User: The target is a PKD domain-containing protein from unclassified Gemmatimonadota, possibly just one domain of it, and the binder is an antibody Fv.

Target: MPRFPLPALRACTTCAVLLVGCQSPVAPVQSTATRPPAQPTQPTLSFEISGPSQIDTNGPFSWVAFAFGGSGQYQYRWDVTRQAGQQPITTSSERGLSLLVTDSDGDMVLRLTVTSGNQTRVESLAVRNCIGGCK

Starting Fv: VH: QVQLKESGPDLVQPSQTLSLTCTVSGFSSTSHMNHWVRQPPGKGLEWVGTLFKSGRVVYNSALKSRLSISRDTSKNQVFLKLSSLETEDTAMYYCTRGDFDARKWSYFEYWGQGTSVTVSS VL: DIQMTQTTSSLSASLGDRVTFSCRASQDISSDVNWYQQKPDGTVKLLIFYTSSLASGVPSRFSGSGSGTDYSLTIANLEQEDFATYFCQQDDSFPLTFGSGTKLEIK

This is the structural model for those sequences.
């Protein structure tokens, strides 16, 4: 681990050089192995799904992803299934997902995969079909 | 019927902290996203921040160091605190709420009437 | 950050006219644009979401269109209550951003 935060480290390194009270060698020299410069870590990829988890009427419904972190650029994959482990009945690569839902449709699971840079995050939203009532 | 009403002081001094309350009725504050939007006099609308259902808050980066948005779910209230006030923080402040109606994914479907805040010595 | 540009600050029109407001995003926003009306008393309401969908209670004389970076709001058959300021807003990504607004004034 570096001893100092990245932005403050550069200013602190300059200040440490100017500080007369610093002891001689502070620490052993780092390994001689070629090491890329410390890169700013991308913020952790995360996202929120906005949209209903229960449906009470026929009609079109929409879900939308709000992604954060990563590279700032996002790729989306929605997979809609009736049951876990089934082939998707619908897929989409859009940020928003729109589905027409009727009483003949069952419950659904919406699985969203978001990729950003070299990070990937997957979340699922269970959507209960209560058209005609639920308990 | 969804209603949002902003309340708080109408006159504050520079360097003080602004505290605004948005009282939500008709729905639970945890079932929707809540937002703050402001409008300086004679200028356009500026998004201040969003409180998600999960409790995540996203802030306007220009304000982030001075800004806090939170809620009290038992009272259906959303709060805005803006510290180290400057005269440029003079604005009308609106509380808004997005709805997840199946045919909408607008962030600002329901608006309060707004509350006017003047930052002046 | 995505900038939303409304280059026209004001428009003048007469009752019964058809007017169109323009809004340009600094990058493709995948039709994630909304339109708002602000009355002179400061009251704001949503008119159009997702480029072309009418919000509840909005008269059919309002319509929206566009794609990519270029979006428009159209009001047909202007009525007295339509003289207000109109803002576009993108909800494609944070930070959420508004255009500067176009004020519609009566001739």
């Amino acid at each position: 681990m570096p001893r100092f935060p990245l932005p403050a480290l550069r200013a602190c390194t300059t200040c440490a050089v100017l500080l007369v009270g610093c002891q001689s060698p502070v620490a052993p020299v780092q390994s001689t192995a070629t090491r890329p410069p410390a890169q700013p870590t991308q913020p952790t990829l995360s996202f929120e799904i906005s949209g209903p988890s229960q449906i009470d009427t026929n009609g079109p419904f929409s879900w939308v992803a709000f992604a954060f972190g990563g590279s700032g650029q996002y790729q989306y994959r929605w997979d809609v299934t009736r049951q876990a482990g089934q082939q998707p009945i619908t897929t989409s690569s859009e940020r928003g997902l729109s589905l027409l839902v009727t009483d003949s449709d069952g419950d659904m699971v919406l699985r969203l995969t978001v990729t950003s840079g070299n990070q990937t995050r997957v979340e699922s939203l269970a959507v209960r079909n209560c058209i005609g009532g639920c308990k | 019927q969804v209603q949002l009403k902003e309340s708080g002081p109408d006159l504050v001094q520079p360097s003080q902290t602004l505290s605004l309350t948005c009282t939500v009725s008709g729905f639970s504050s945890t079932s929707h996203m809540n937002h703050w939007v402001r409008q300086p006099p004679g200028k356009g609308l500026e998004w201040v921040g969003t409180l998600f259902k999960s409790g995540r808050v996203v802030y306007n980066s220009a304000l982030k160091s001075r800004l806090s948005i939170s809620r009290d779910t038992s009272k259906n209230q959303v709060f805005l605190k803006l510290s180290s006030l400057e005269t440029e923080d003079t604005a009308m402040y609106y509380c808004t709420r997005g709805d997840f109606d199946a045919r909408k994914w607008s962030y600002f479907e329901y608006w309060g009437q707004g509350t006017s805040v003047t930052v002046s010595s | 950050d995505i900038q939303m540009t409304q280059t026209t600050s004001s428009l003048s029109a007469s009752l019964g006219d058809r007017v169109t407001f323009s809004c340009r995003a600094s990058q493709d926003i995948s039709s994630d644009v909304n339109w708002y009306q602000q009355k002179p008393d400061g009251t704001v309401k949503l008119l159009i979401f997702y480029t072309s969908s009418l919000a509840s209670g909005v008269p059919s004389r309002f319509s929206g269109s566009g794609s990519g970076t270029d979006y428009s709001l159209t009001i047909a058959n202007l009525e007295q209550e339509d003289f207000a300021t109109y803002f576009c807003q993108q909800d494609d990504s944070f930070p959420l951003t508004f255009g500067s607004g176009t004020k519609l004034e009566i001739k």

Where is the site?

Model: It centers on a strand surface bearing E48, S50, S62, V64, F66 and F68, with R95 on a nearby loop. Numbering is sequential along each chain, with binder residues marked heavy or light and target residues unmarked. Every structure and outcome here is computed, with nothing measured in a lab.

User: The first candidate is heavy F52→V + light D92→F. Heavy F52 rests against E48, F66 and F68, while light D92 grazes R95. Is this likely to harm binding?

Model: Yes, likely harmful, and no reliable pose emerges. Valine may be too small to cover the target's rings, though either replacement could be responsible.

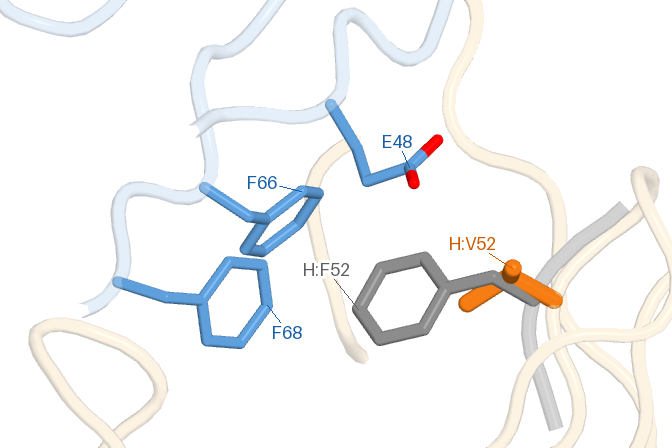
Heavy F52→V by E48, F66 and F68, with the old side chain gray, the new one orange and target residues blue. Dashes in these pictures mark polar contacts in a single prediction; the description keeps to bonds found in a majority of the models.

User: Light F94, in CDR-L3, lies against F66 and F68. Does light F94→L weaken or strengthen binding?

Model: It is predicted to weaken it. Leucine keeps F68 but loses F66, and the salt bridge from light D32 to R95 disappears. Spanning both rings seems to take a broader side chain.

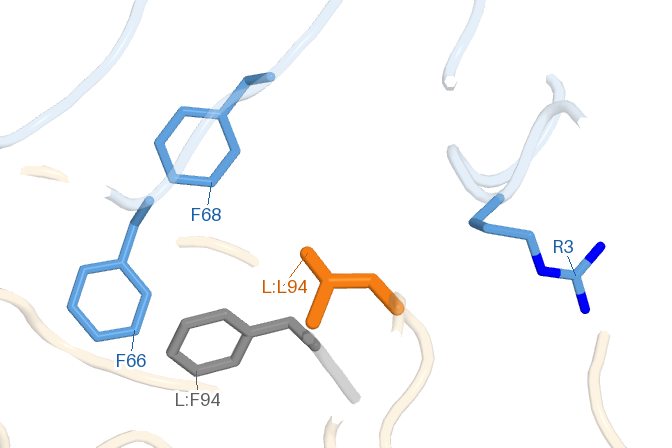
Light F94→L with F66 and F68.

User: Next is heavy S54→D + F100→I + Y107→D + light D91→N. Heavy S54 hydrogen-bonds to E48, heavy F100 skims S50 through P52, heavy Y107 touches F66, and light D91 makes a backbone hydrogen bond with R95. True or false: this outperforms the current lead.

Model: False, it is predicted to fall far behind, with no dependable pose. Acids beside negative E48 and nonpolar F66 are plausible culprits.

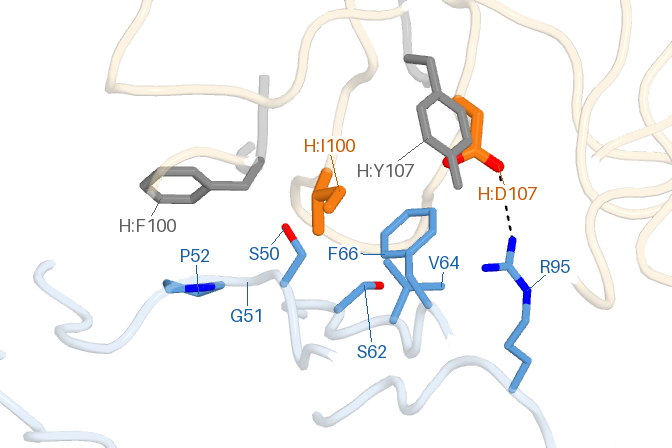
Heavy F100→I + Y107→D near S50, V64 and F66.

User: Heavy M33, in CDR-H1, touches F66, and heavy D101 has no stable contact. Is heavy M33→I + D101→S likely to hurt?

Model: No, likely beneficial, and it becomes the current lead. In a shifted pose, heavy I33 meets S50 and F66, heavy S101 brushes P60 through S62, and heavy F100 settles against S50. The fit may be snugger, but neither replacement can be credited alone.

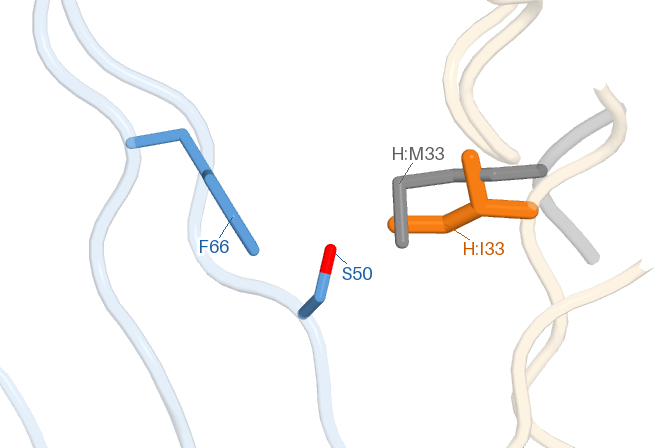
Heavy M33→I with S50 and F66.

User: Heavy S54 bonds to E48, and heavy R103 leans on S98. Does heavy S54→V + R103→G weaken or strengthen binding?

Model: It weakens it sharply in the prediction. The pose moves, heavy V54 only grazes E48, and heavy G103 skims P60 through S62. Valine has no hydroxyl to offer, and glycine may loosen CDR-H3.

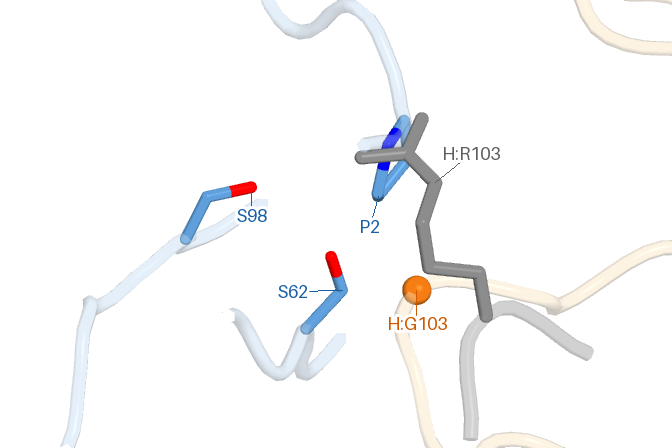
Heavy R103→G near S62 and S98.

User: Heavy I33 touches S50 and F66, and the backbone of heavy A102 bonds to S62. True or false: heavy I33→G + A102→P beats the current lead.

Model: False, it is expected to underperform. Heavy G33 has no stable contact, heavy P102 lies against P60, and the shifted pose takes heavy F100 off F66. New bonds to G51 and R95 apparently fail to compensate.

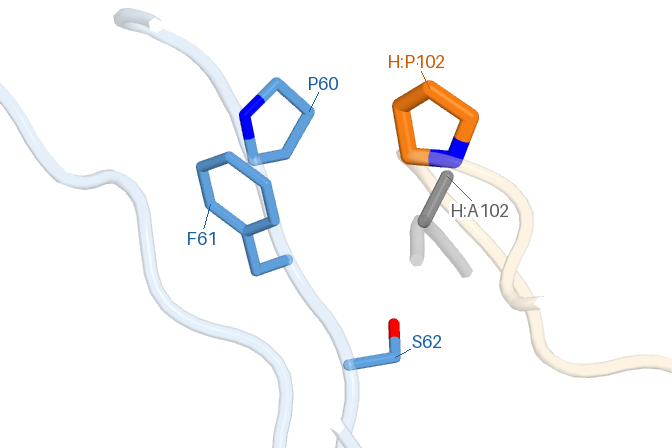
Heavy A102→P by P60, F61 and S62.

User: Is heavy S54→G + R56→G + F100→V + Y107→M likely to be harmful? Heavy S54 and R56 engage E48, the latter also S46 and F68. Heavy F100 covers S50, V64 and F66, and heavy Y107 touches F66.

Model: Yes, likely very harmful, with no trustworthy pose. Removing polar partners and aromatic bulk together probably leaves too little grip.

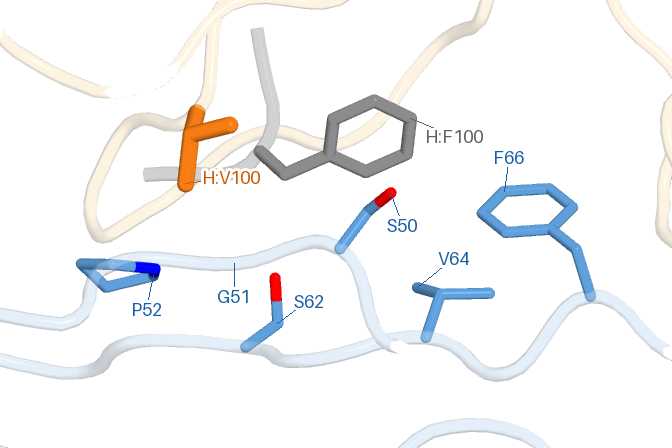
Heavy F100→V near S50, V64 and F66.

User: Heavy R56 reaches S46, E48 and F68, heavy R103 touches S98, heavy K104 grazes S62, and heavy W105 covers V64 and G96. Which way does heavy R56→N + R103→P + K104→S + W105→S move binding?

Model: It is predicted to weaken. The pose shifts, and heavy N56 bonds to E48 but misses S46 and F68, while the other new residues make faint contact at most. The shorter side chains probably cover too little surface.

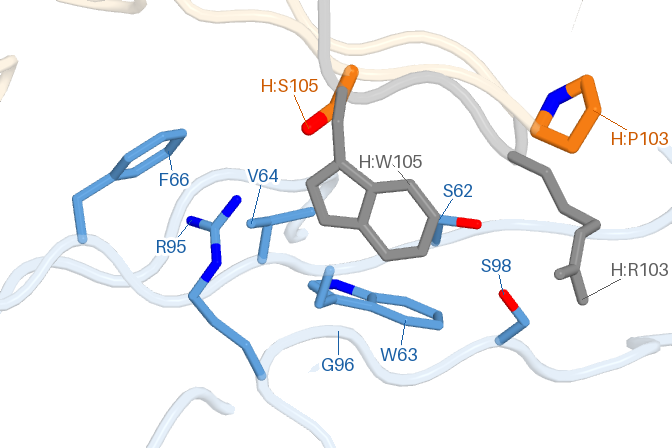
Heavy W105→S + R103→P near V64, G96 and S98.

User: True or false: heavy I33→V + F52→Q + F100→P + light D92→G outperforms the current lead. The old heavy residues all touch F66, among other neighbors, and light D92 brushes R95.

Model: False, it is predicted to do far worse, and no pose is convincing. Stripping nonpolar cover from F66 is a plausible cause.

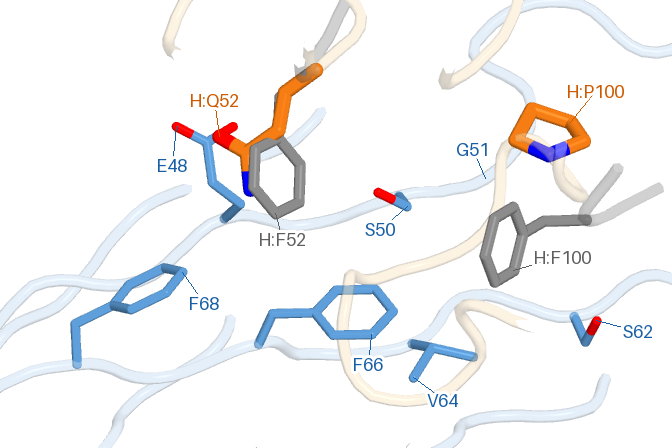
Heavy F100→P + F52→Q near E48, F66 and F68.

User: In CDR-H2, heavy F52 contacts E48, F66 and F68, and heavy S54 bonds to E48. Is heavy F52→D + S54→L likely to do harm?

Model: Yes, likely severe harm, and the placement is uncertain. Aspartate would face a like charge and nonpolar rings, while leucine cannot replace the serine's hydrogen bond.

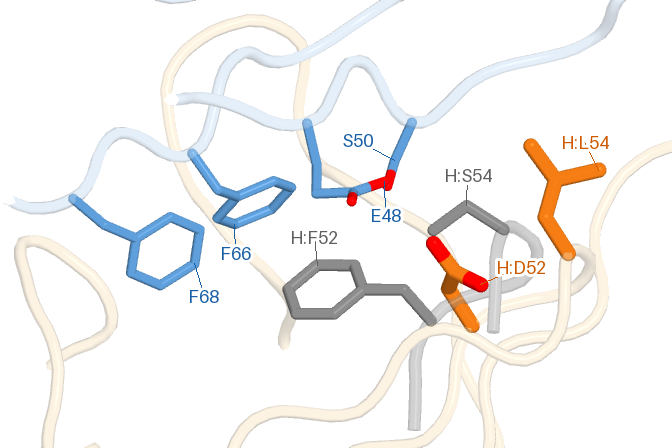
Heavy F52→D + S54→L by E48, F66 and F68.

User: Heavy Y107, in CDR-H3, rests on F66. Does heavy Y107→R weaken or strengthen binding?

Model: It strengthens it in the prediction, giving a new lead. Arginine keeps the F66 contact despite sitting near positive R95. Heavy F100 leaves F66 and gains G51 and S62, and the backbone of heavy W105 bonds to S62. Arginine's flat tip suits an aromatic ring, and the gain may come from the loop resettling.

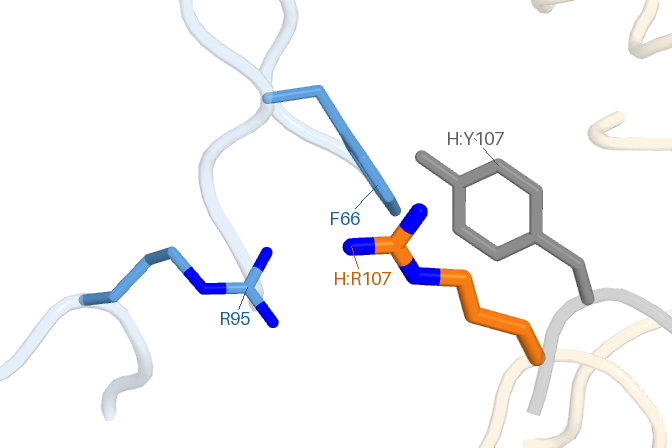
Heavy Y107→R with F66 and R95.

User: Heavy K53 grazes the target's S53, and light D92 grazes R95. True or false: heavy K53→S + light D92→Y outperforms the current lead.

Model: False, a tie is predicted, so the lead stays. Light Y92 bonds to Q73 and touches Y74, but the serine has no stable contact and heavy W105 loses its S62 bond. Gains and losses may cancel.

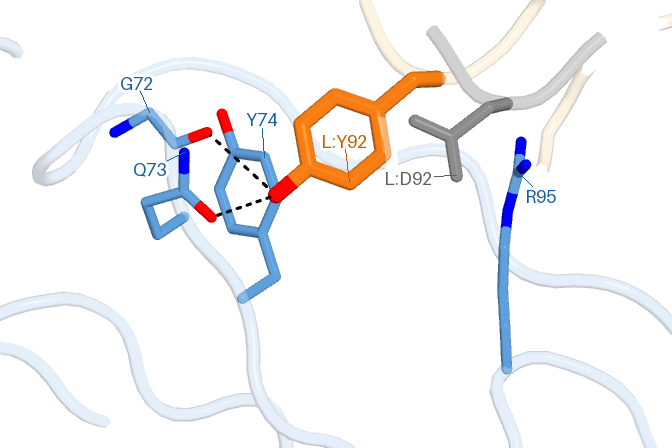
Light D92→Y near Q73, Y74 and R95.

User: The backbone of heavy A102 hydrogen-bonds with S62. Is heavy A102→P alone likely to be harmful?

Model: Yes, likely very harmful. Proline meets P60 instead, and heavy F100 and W105 also lose S62. Proline has no backbone NH and restricts the loop, which may explain why both candidates carrying it here fall behind.

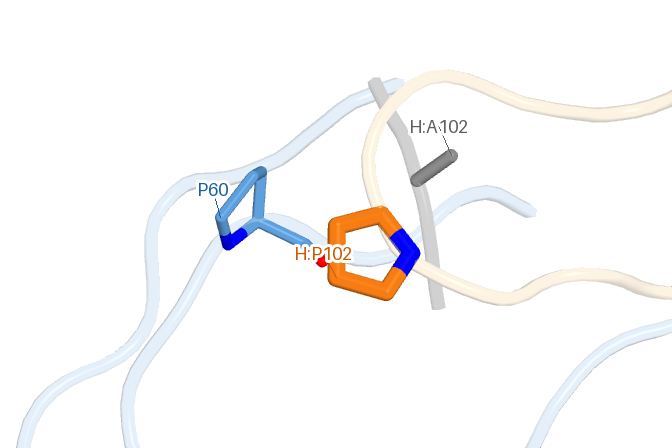
Heavy A102→P with P60.

User: Heavy W105 bonds to S62 and covers V64 and G96. Light D32 forms a salt bridge with R95, light D92 grazes it, and light L96 has no stable contact. Does heavy W105→D + light D32→Y + D92→Y + L96→F weaken or strengthen binding?

Model: It is predicted to strengthen it and becomes the current lead. In a shifted pose, light Y32 meets V64, light Y92 lies along R95 with a backbone hydrogen bond, and light F96 reaches F66. Heavy D105 makes little contact, heavy R107 gains a bond to S50, and some heavy-chain packing is lost. The light-chain rings seem to take over, though no replacement is isolated.

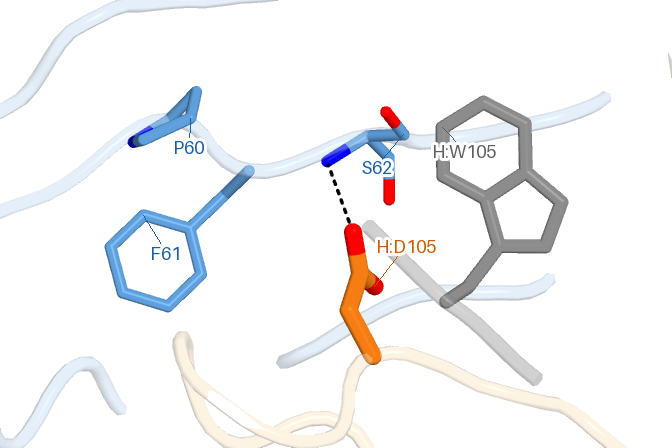
Heavy W105→D near P60, F61 and S62.

User: Heavy R56 engages S46, E48 and F68, heavy F100 touches G51 and P52, heavy R107 holds S50 and F66, and light D91 skims F66. True or false: heavy R56→D + F100→H + R107→T + light D91→L wins.

Model: False, it is expected to underperform badly. The pose shifts, heavy D56 keeps only F68, heavy T107 keeps only F66, and heavy H100 makes faint contact. Light L91 gains a backbone bond to R95, which probably cannot offset losing the E48 salt bridge and the bonds to S46 and S50.

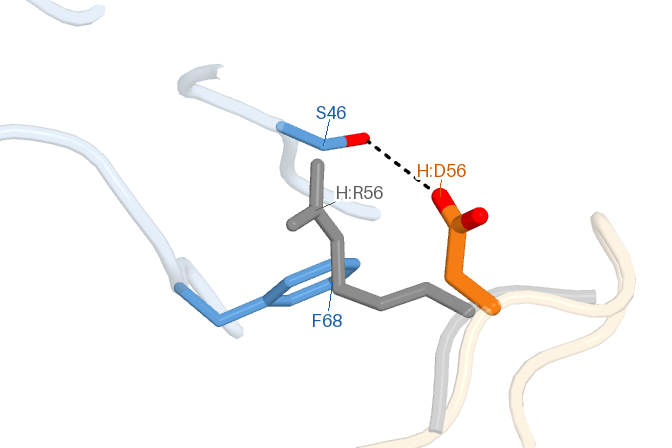
Heavy R56→D with S46 and F68.

User: Is heavy D105→N + light D91→N + Y92→W + S93→R likely to hurt? Heavy D105 brushes F61 and S62, light D91 and S93 skim F66, and light Y92 holds R95.

Model: No, likely neutral, and the lead is unchanged. Light W92 keeps R95 and adds V64 and G96, while the asparagines do little. However, light R93 sits near positive R95, and the shifted pose takes heavy R107 off S50 and F66. The effects may balance.

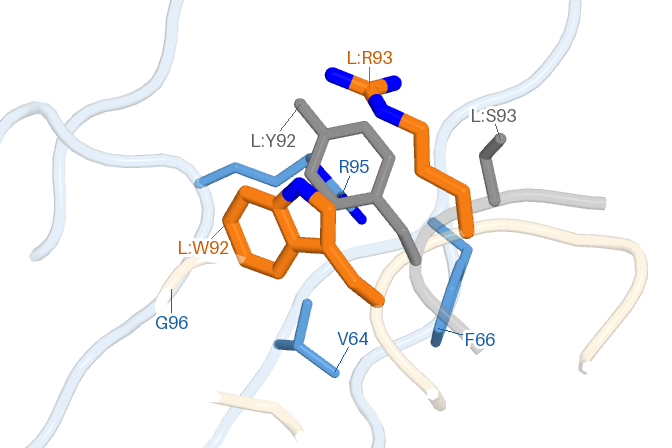
Light Y92→W + S93→R near V64, F66, R95 and G96.

User: Heavy F52 touches E48 and F66, heavy F100 touches G51 and P52, light F94 spans F66 and F68, and light F96 meets F66. Does heavy F52→M + F100→K + light F94→I + F96→N weaken or strengthen binding?

Model: It is predicted to weaken it greatly, leaving no reliable pose. Losing all these rings probably dismantles the nonpolar core of the interface.

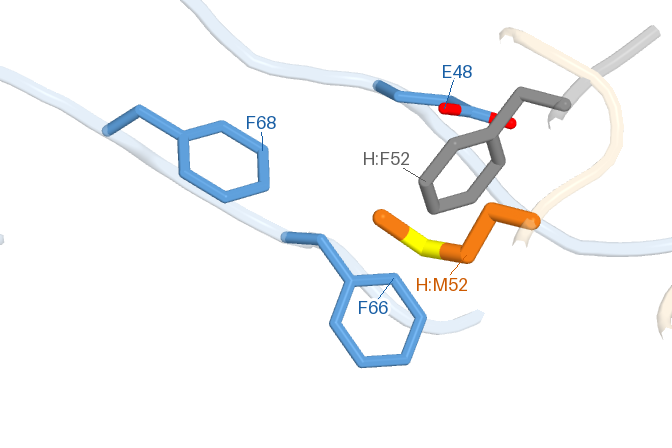
Heavy F52→M by E48, F66 and F68.

User: Which design comes out best, and what does this target want?

Model: The best carries heavy M33→I + D101→S + W105→D + Y107→R + light D32→Y + D92→Y + L96→F. It is predicted to bind far better than the start, with a confidently modelled interface.

Final Fv: VH: QVQLKESGPDLVQPSQTLSLTCTVSGFSSTSHINHWVRQPPGKGLEWVGTLFKSGRVVYNSALKSRLSISRDTSKNQVFLKLSSLETEDTAMYYCTRGDFSARKDSRFEYWGQGTSVTVSS VL: DIQMTQTTSSLSASLGDRVTFSCRASQDISSYVNWYQQKPDGTVKLLIFYTSSLASGVPSRFSGSGSGTDYSLTIANLEQEDFATYFCQQDYSFPFTFGSGTKLEIK

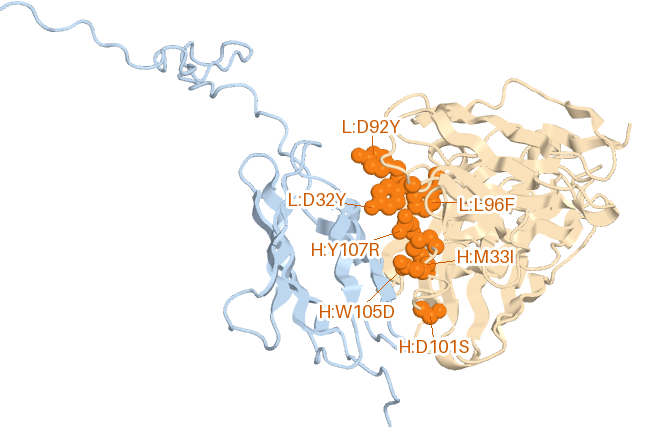
The final complex, with the target pale blue, the binder pale orange and side chains that differ from the start as orange spheres.

The predictions favor aromatic cover for F66 and F68, from heavy F52 and light F94 and F96, with heavy F100 over G51 and P52. At E48 they favor a hydroxyl at heavy 54 and a long positive side chain at heavy 56. Arginine at heavy 107 suits F66 and S50, while rings at light 32 and 92 suit V64 and R95.

They disfavor proline at heavy 102, leucine at light 94 and, less certainly, acids facing E48 or smaller side chains at heavy 52 and 100. The single replacements at heavy 102, heavy 107 and light 94 give the clearest evidence, and the rest is inferred from combinations.